Client: My target is tropinone reductase I from Phaseoleae, possibly just one domain of it: MAETKLSCFKDKRWSLHGMTALVTGGTRGIGHAIAEELAEFGAAVHVCARKQQDIDRCLEEWNNKGLRITGSVCDVQSHDQRKKLMENVAFIFQGKLNILV

The starting binder is an antibody Fv: VH: EVQLVESGGALVQPGRSLRLSCAASGFSFLNTSMHWVRQAPGKGLEWVSGINQLLGTAGYADSVKGRFTISRDNAKNSLYLQVNSLRAEDTALYYCVKRSPSFDGTFNLKHLSYYWGQGTLVTVSS VL: DIVMTQFPLSLPVTPGEPASISCRSSQSLRLTESYTLLDWYLQKPGQSPQLLIYLASNRASGVPDRFSGSGSGTDFTLKISRVEAEDVGVYYCMQSREDPTFGQGTRLEIK

A model of the two together, with the target as the first chain:
Amino acid sequence: MAETKLSCFKDKRWSLHGMTALVTGGTRGIGHAIAEELAEFGAAVHVCARKQQDIDRCLEEWNNKGLRITGSVCDVQSHDQRKKLMENVAFIFQGKLNILV
Amino acid sequence: EVQLVESGGALVQPGRSLRLSCAASGFSFLNTSMHWVRQAPGKGLEWVSGINQLLGTAGYADSVKGRFTISRDNAKNSLYLQVNSLRAEDTALYYCVKRSPSFDGTFNLKHLSYYWGQGTLVTVSS
Amino acid sequence: DIVMTQFPLSLPVTPGEPASISCRSSQSLRLTESYTLLDWYLQKPGQSPQLLIYLASNRASGVPDRFSGSGSGTDFTLKISRVEAEDVGVYYCMQSREDPTFGQGTRLEIK
Repeated sequence: MAETKLSCFKDKRWSLHGMTALVTGGTRGIGHAIAEELAEFGAAVHVCARKQQDIDRCLEEWNNKGLRITGSVCDVQSHDQRKKLMENVAFIFQGKLNILV
Repeated sequence: EVQLVESGGALVQPGRSLRLSCAASGFSFLNTSMHWVRQAPGKGLEWVSGINQLLGTAGYADSVKGRFTISRDNAKNSLYLQVNSLRAEDTALYYCVKRSPSFDGTFNLKHLSYYWGQGTLVTVSS
Repeated sequence: DIVMTQFPLSLPVTPGEPASISCRSSQSLRLTESYTLLDWYLQKPGQSPQLLIYLASNRASGVPDRFSGSGSGTDFTLKISRVEAEDVGVYYCMQSREDPTFGQGTRLEIK
């Protein structure tokens, strides 16, 4: 279902080019699918998750697909880790965040 | 180990063009911002152009805007600078520069640093 | 463009004495509470620039602890607590808050 719009990848009018996204929980399940789909539509994507090994695995997978996604460890239940995540995101996106998942 | 190897610098006449190349290895090229920085003989450092791999945007110093074009080939892990309409003031050693998070592919500002190549010399002279 | 201005441009020092180099930016370099995007480089004669300090105050790997960086906002200082002969070269501050720009450089020489 997520790929029912494959023809839209070829139409610049449907592109998310210039958009930036942070996807929490982006290394598995629905978060992983959302992060990958946003990047396939041209968004710049950053993901976070609790486990470094999951991030490393997903970044390798996405790099092999030619997708531009970065990632960092963050337990979103932790205030200090959320603050650090937002600082990293601000650096990565040059202060611009359009989409938060 | 990060390696950045520049090439394509030459002695050319004003108004000519060159294509500078930077072969990169030892890091994830897709997730790294890349830059060209130049240094005229006996002068300071001047940023020339950069490309943000994640955002897909390119920037240029005013002194080169409209004449220089930065580009890349991800399959070859290579960064390019097309330098057109060269002038005497473009004479410089051109460095390829990587702005990193660490090589492990995980963004971590603790390890943010610039890595510099050895440079390729462009001399513009009549 | 953010203009970076260094003082002094020439700094003769006696070995063993402290040295201080100032850098001022035309706009704040603060990105977040934790991150101020000001770096210091040393270019030794005949070499590519090497990173000394990143994010205003963090020493890069392998940099001796006699080097320290401080400051925030628009005013920054690089200090060398005890200058050694190997410290000779040109010191640059650089901002990366936007497209990078460099100070003019400070030439440190042993007198």

Where does it sit?

Consultant: Everything said here about structure and binding comes from computation, not experiment. H: and L: mark the antibody's heavy and light chains, each numbered sequentially, and target residues have no prefix. CDR-H3 and CDR-L1 meet a helix bearing polar K83, K84, E87 and N88, followed by hydrophobic F91, I92 and F93. CDR-H1 and CDR-H2 lie around R68 and the strand residue T70.

Client: The first mutant combines H:N31H, H:L109I and L:S34P. What happens?

Consultant: H:N31 rests on T70, H:L109 touches N88 and F91, and L:S34 hydrogen-bonds to E87 through backbone and side chain. The mutant is predicted to bind worse than the start, with no reliable pose. Proline lacks both a hydroxyl and a backbone NH, so it may forfeit the E87 bonds, though the other mutations could contribute.

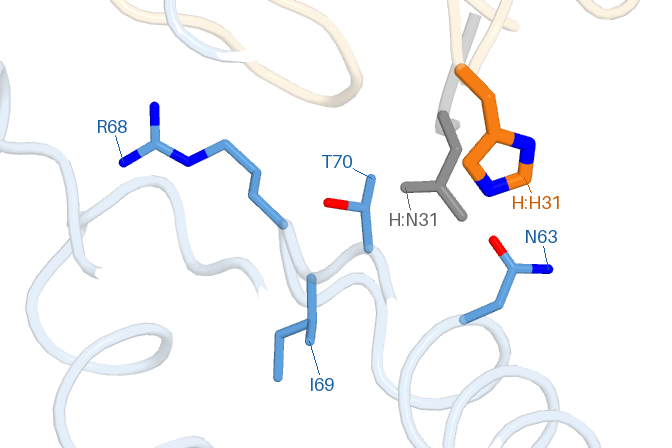
H:N31H near N63, R68, I69 and T70, with the old side chain gray, the new one orange and target residues blue. These views use one predicted model apiece and draw its polar contacts as dashes; the text goes by what most predictions agree on, which may be fewer bonds.

Client: What about H:S28W?

Consultant: H:S28, in CDR-H1, only grazes N63. Tryptophan is predicted to bind far better, making this the running best. It lies against L59, E60 and N63, probably covering surface that serine cannot reach. Elsewhere, H:P101 replaces H:R99 against F91, and L:Y35 loses its bond to K84.

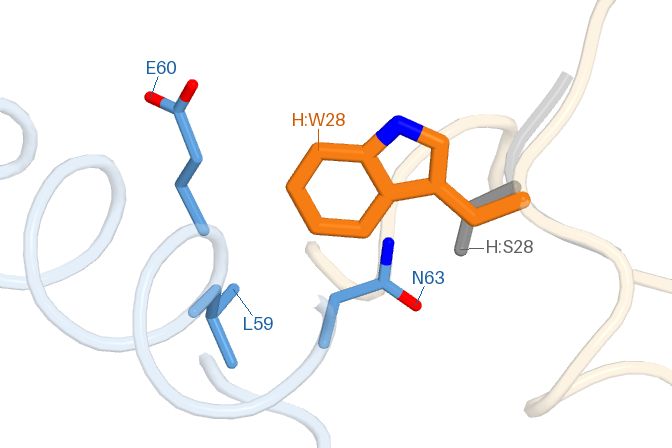
H:S28W with target residues L59, E60 and N63.

Client: And H:L54P with L:L37Y?

Consultant: H:L54 nestles among A44, R68, T70 and F93, while L:L37 touches F91. The pair is predicted to be severely damaging, and the antibody's placement becomes uncertain. Proline may distort CDR-H2, or tyrosine may crowd F91.

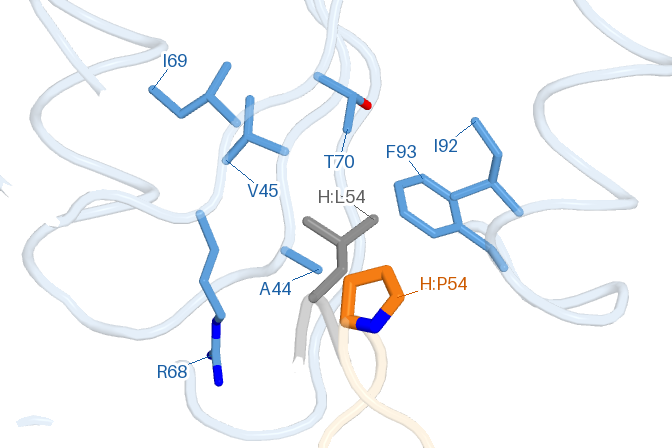
H:L54P amid A44, R68, T70 and F93.

Client: How do H:L30A, H:L55P and H:G56D fare together?

Consultant: In the running best, H:L30 lies along G66, L67 and R68, H:L55 meets F93 and Q94, and H:G56 skims R68. This mutant is predicted to bind far worse and has no dependable pose. Lost leucine packing or a strained CDR-H2 backbone could be responsible.

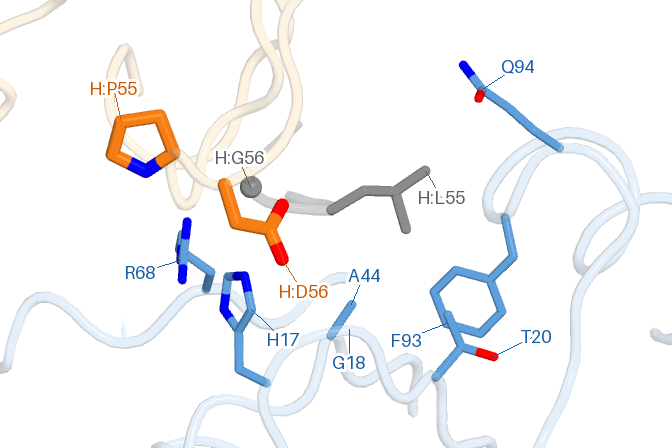
H:L55P and H:G56D overlaid on the earlier pose, near R68, F93 and Q94.

Client: What comes of H:L54A plus H:F107L?

Consultant: H:L54 occupies its site by A44 and F93. H:F107 contacts N88, F91 and I92, and its backbone bonds to that of G71. The combination is predicted to be highly damaging. The pose shifts, leaving alanine against I92 and F93, and leucine against C74, Q81, K84 and L85, while H:W28 leaves E60 and N63. Smaller side chains may no longer fill the spaces that position the antibody.

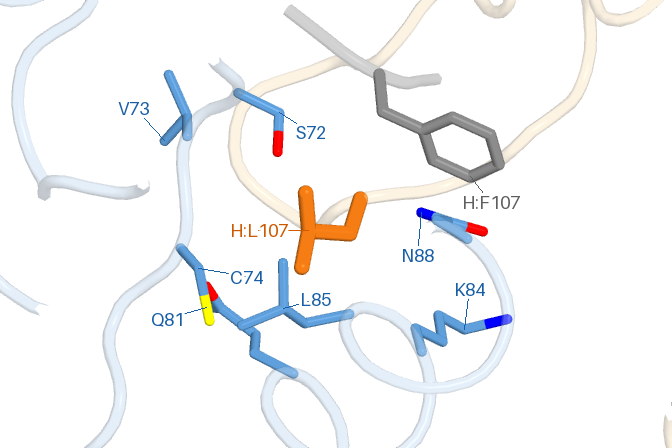
H:F107L near C74, Q81, K84 and L85, with the old binder overlaid on the new pose.

Client: Suppose we take H:L30W and L:L31N?

Consultant: H:L30 lines the stretch from G66 to R68, and L:L31 covers A90 and F91. Binding is predicted to be much worse, with no trustworthy placement. Tryptophan might be too bulky there, or asparagine too polar for the helix patch.

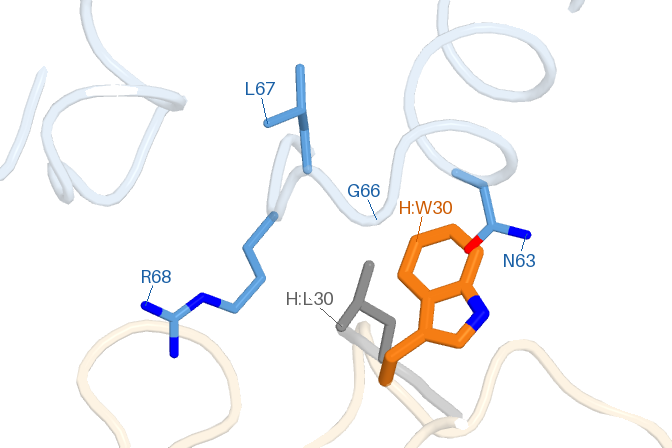
H:L30W overlaid on the earlier pose, beside N63, G66, L67 and R68.

Client: How about H:L30G, H:G105L and L:S34G?

Consultant: H:L30 lies along that same stretch, H:G105 pairs backbone to backbone with G71, and L:S34 bonds to E87. These mutations are predicted to be very damaging. No clear pose emerges to explain why, but the new glycines remove contacting side chains, and leucine may restrict the bend of CDR-H3.

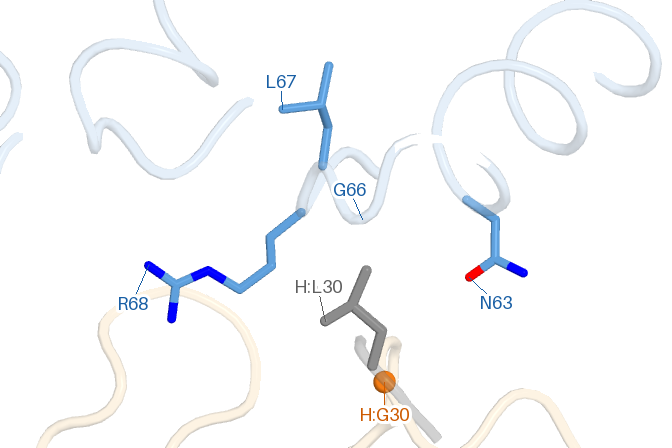
H:L30G overlaid on the earlier pose, beside N63, G66, L67 and R68.

Client: And H:A58E with H:T106I?

Consultant: H:A58 has no lasting target contact, and H:T106 hydrogen-bonds to Q52. The pair is predicted to be advantageous, and both join the running best. Isoleucine trades the hydrogen bond for packing against L59, while glutamate still finds no steady partner. The hydrophobic contact may help, but neither mutation is assessed alone.

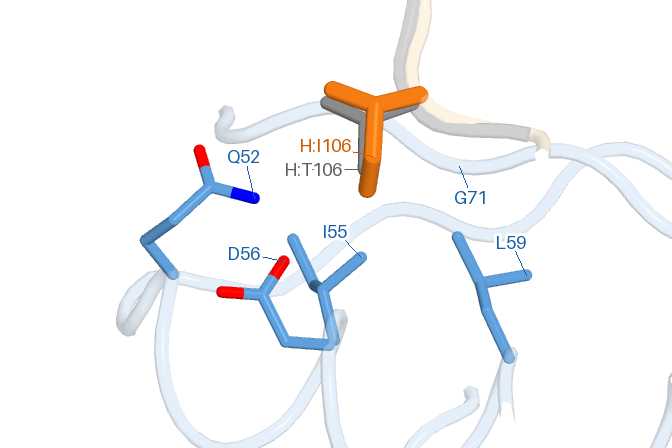
H:T106I with Q52, D56 and L59.

Client: What does L:Y35E do?

Consultant: L:Y35 lies across E87, N88 and F91 and hydrogen-bonds to N88. This single mutation is predicted to bind far worse, leaving the pose unresolved. It likely sacrifices ring packing while putting a negative charge beside E87.

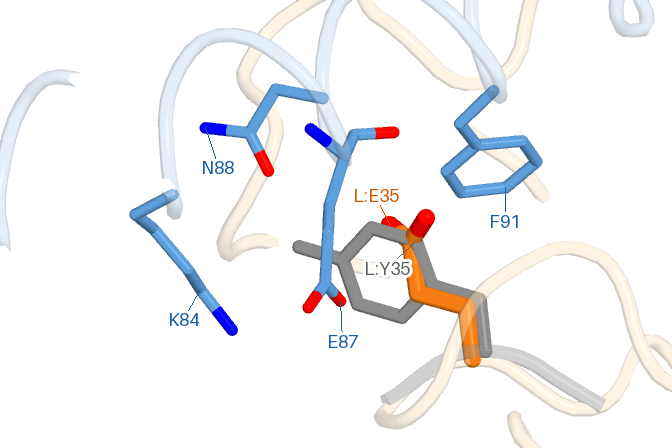
L:Y35E overlaid on the earlier pose, by K84, E87, N88 and F91.

Client: What of H:I106G and H:F107G?

Consultant: H:I106 touches L59, while H:F107 contacts N88, F91 and I92 and bonds to G71. The mutant is predicted to bind worse. H:G106 just brushes V73, H:G107 makes a backbone bond to N88, and the bond between H:G105 and G71 disappears. H:F103 moves onto S72, N88 and I92, perhaps an incomplete substitute for the missing ring.

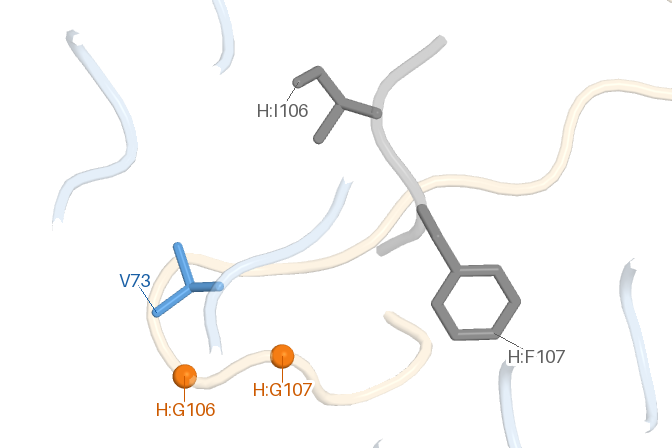
H:I106G and H:F107G near V73, with the old binder overlaid on the new pose.

Client: And H:P101A with H:I106V?

Consultant: H:P101 rests against F91, and H:I106 against L59. These are predicted to be tolerated, with binding about unchanged, so the running best stays. Alanine still reaches F91, whereas valine only skims Q52, D56, L59 and G71. That suggests close packing on L59 from this position is dispensable.

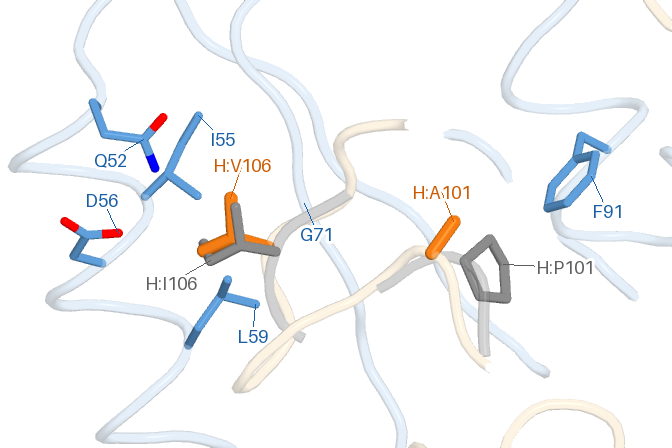
H:I106V and H:P101A with Q52, D56, L59, G71 and F91.

Client: What happens with H:W28S, H:E58K and H:F107G?

Consultant: H:W28 covers L59, E60 and N63, H:E58 has no stable contact, and H:F107 engages G71, N88, F91 and I92. The set is predicted to be strongly damaging. Serine scarcely reaches N63, lysine finds no regular partner, and glycine bonds to N88 through its backbone as H:F103 again moves in. Removing both aromatic side chains is the likeliest cause.

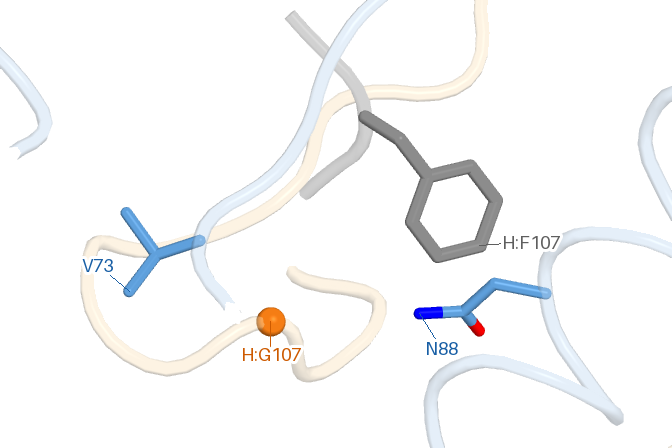
H:F107G near V73 and N88, with the old binder overlaid on the new pose.

Client: And H:W28T alone?

Consultant: It replaces the ring lying on L59, E60 and N63, and is predicted to bind worse. Like serine, threonine makes only glancing contact with N63, which suggests that reach matters here in this pose.

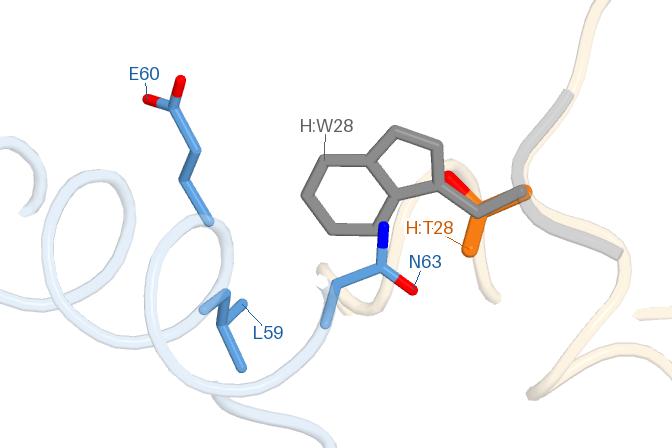
H:W28T beside L59, E60 and N63.

Client: How does H:L54F fare?

Consultant: H:L54 sits among A44, R68, T70 and F93. Phenylalanine is predicted to be severely damaging, with no convincing pose. Since it is also hydrophobic, the problem is probably size or shape: a rigid ring may not fit where leucine does.

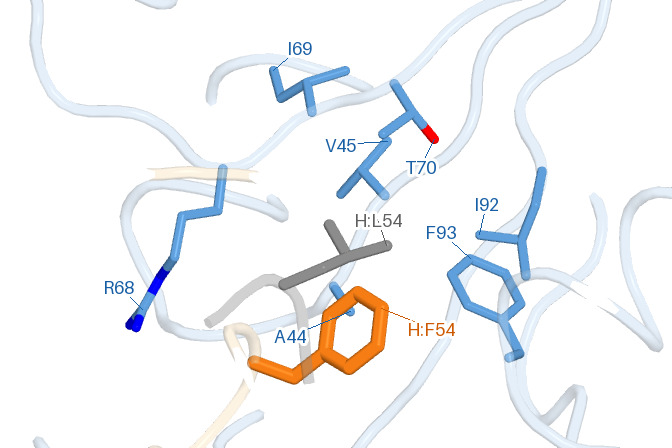
H:L54F overlaid on the earlier pose, amid A44, R68, T70 and F93.

Client: What about H:G105R?

Consultant: H:G105 shares a backbone hydrogen bond with G71. The mutant is predicted to bind worse. Arginine's backbone pairs with V73 instead, and the pose shifts: H:L30 gains I69 and T70, but H:W28 comes off L59, E60 and N63. Accommodating the long side chain may cost more than the new contacts return.

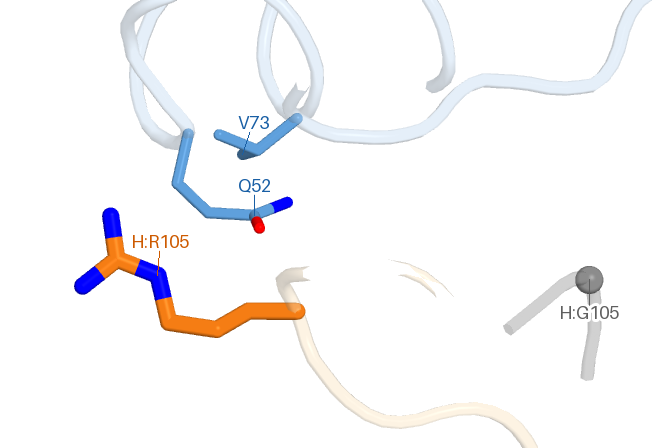
H:G105R near Q52 and V73, with the old binder overlaid on the new pose.

Client: And H:P101W, H:F103M and H:I106T together?

Consultant: H:P101 touches F91, H:F103 has no consistent contact, and H:I106 meets L59. This mutant is predicted to bind better and becomes the running best. Tryptophan spans F91 and I92, methionine lies on N88 and F91, and threonine makes a backbone bond to K84. H:L55 and H:G56 gain backbone bonds to the target's R68 and H17, respectively, although H:W28 loses L59, E60 and N63. Fuller coverage around F91 may outweigh that loss, but no single mutation can take the credit.

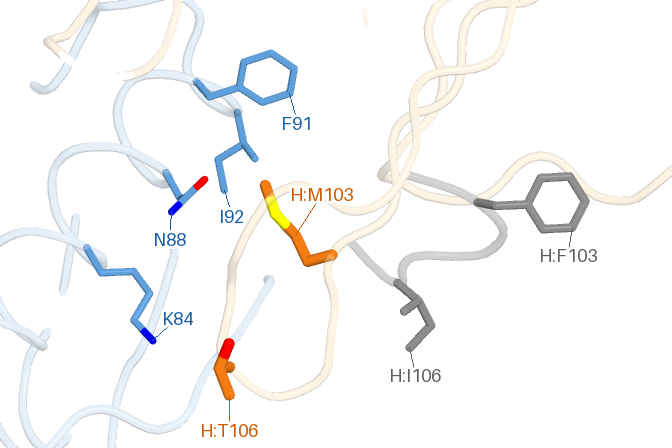
H:I106T and H:F103M near K84, N88, F91 and I92, with the old binder overlaid on the new pose.

Client: What does H:T106D do?

Consultant: H:T106 bonds to K84 through its backbone. Aspartate is predicted to be damaging. The bond persists, and a negative charge near lysine might seem helpful, so the contacts do not explain this result.

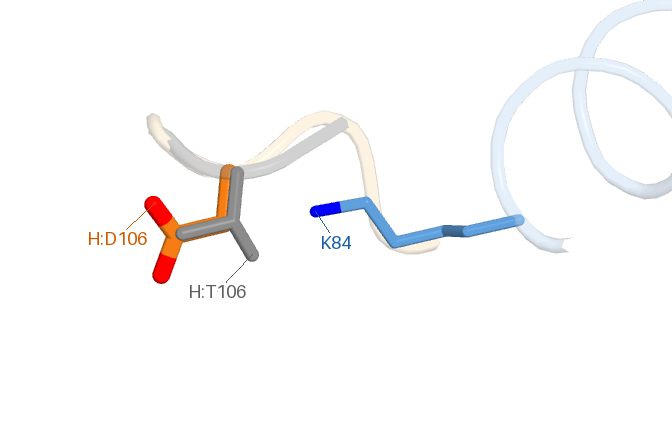
H:T106D beside K84.

Client: Which design comes out best overall?

Consultant: The one carrying H:S28W, H:A58E, H:P101W and H:F103M, with H:T106 back as it began. It has a confidently modelled interface and is predicted to bind far better than the start: VH: EVQLVESGGALVQPGRSLRLSCAASGFWFLNTSMHWVRQAPGKGLEWVSGINQLLGTEGYADSVKGRFTISRDNAKNSLYLQVNSLRAEDTALYYCVKRSWSMDGTFNLKHLSYYWGQGTLVTVSS VL: DIVMTQFPLSLPVTPGEPASISCRSSQSLRLTESYTLLDWYLQKPGQSPQLLIYLASNRASGVPDRFSGSGSGTDFTLKISRVEAEDVGVYYCMQSREDPTFGQGTRLEIK

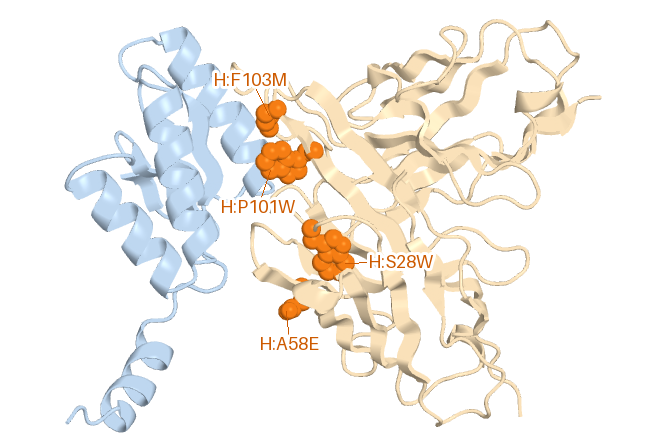
The whole final complex, with the target pale blue, the binder pale orange and side chains that differ from the start as orange spheres.

Client: So what does this target want from a binder?

Consultant: The predictions favor hydrophobic and aromatic side chains around F91, supplied by H:W101, H:M103, H:L109, L:L31, L:Y35, L:L37 and L:L55. The polar part of that helix takes hydrogen bonds from L:T32 and L:S34 at E87 and from L:Y35 at N88, plus a salt bridge from L:E33 at K83.

They also favor a leucine at H:54, against A44, T70, I92 and F93, and a phenylalanine at H:107, which ends up against the target's H46, S72, L85, N88 and V89, though it is only ever mutated alongside other positions. Tryptophan beats small residues at H:28 in the earlier pose, but its role in the final one is unclear.

Single mutations argue against glutamate at L:35, phenylalanine at H:54, arginine at H:105 and aspartate at H:106. Combined mutants argue, less decisively, against shrinking H:F107, replacing H:L30 or L:S34, and putting proline at H:54 or H:55.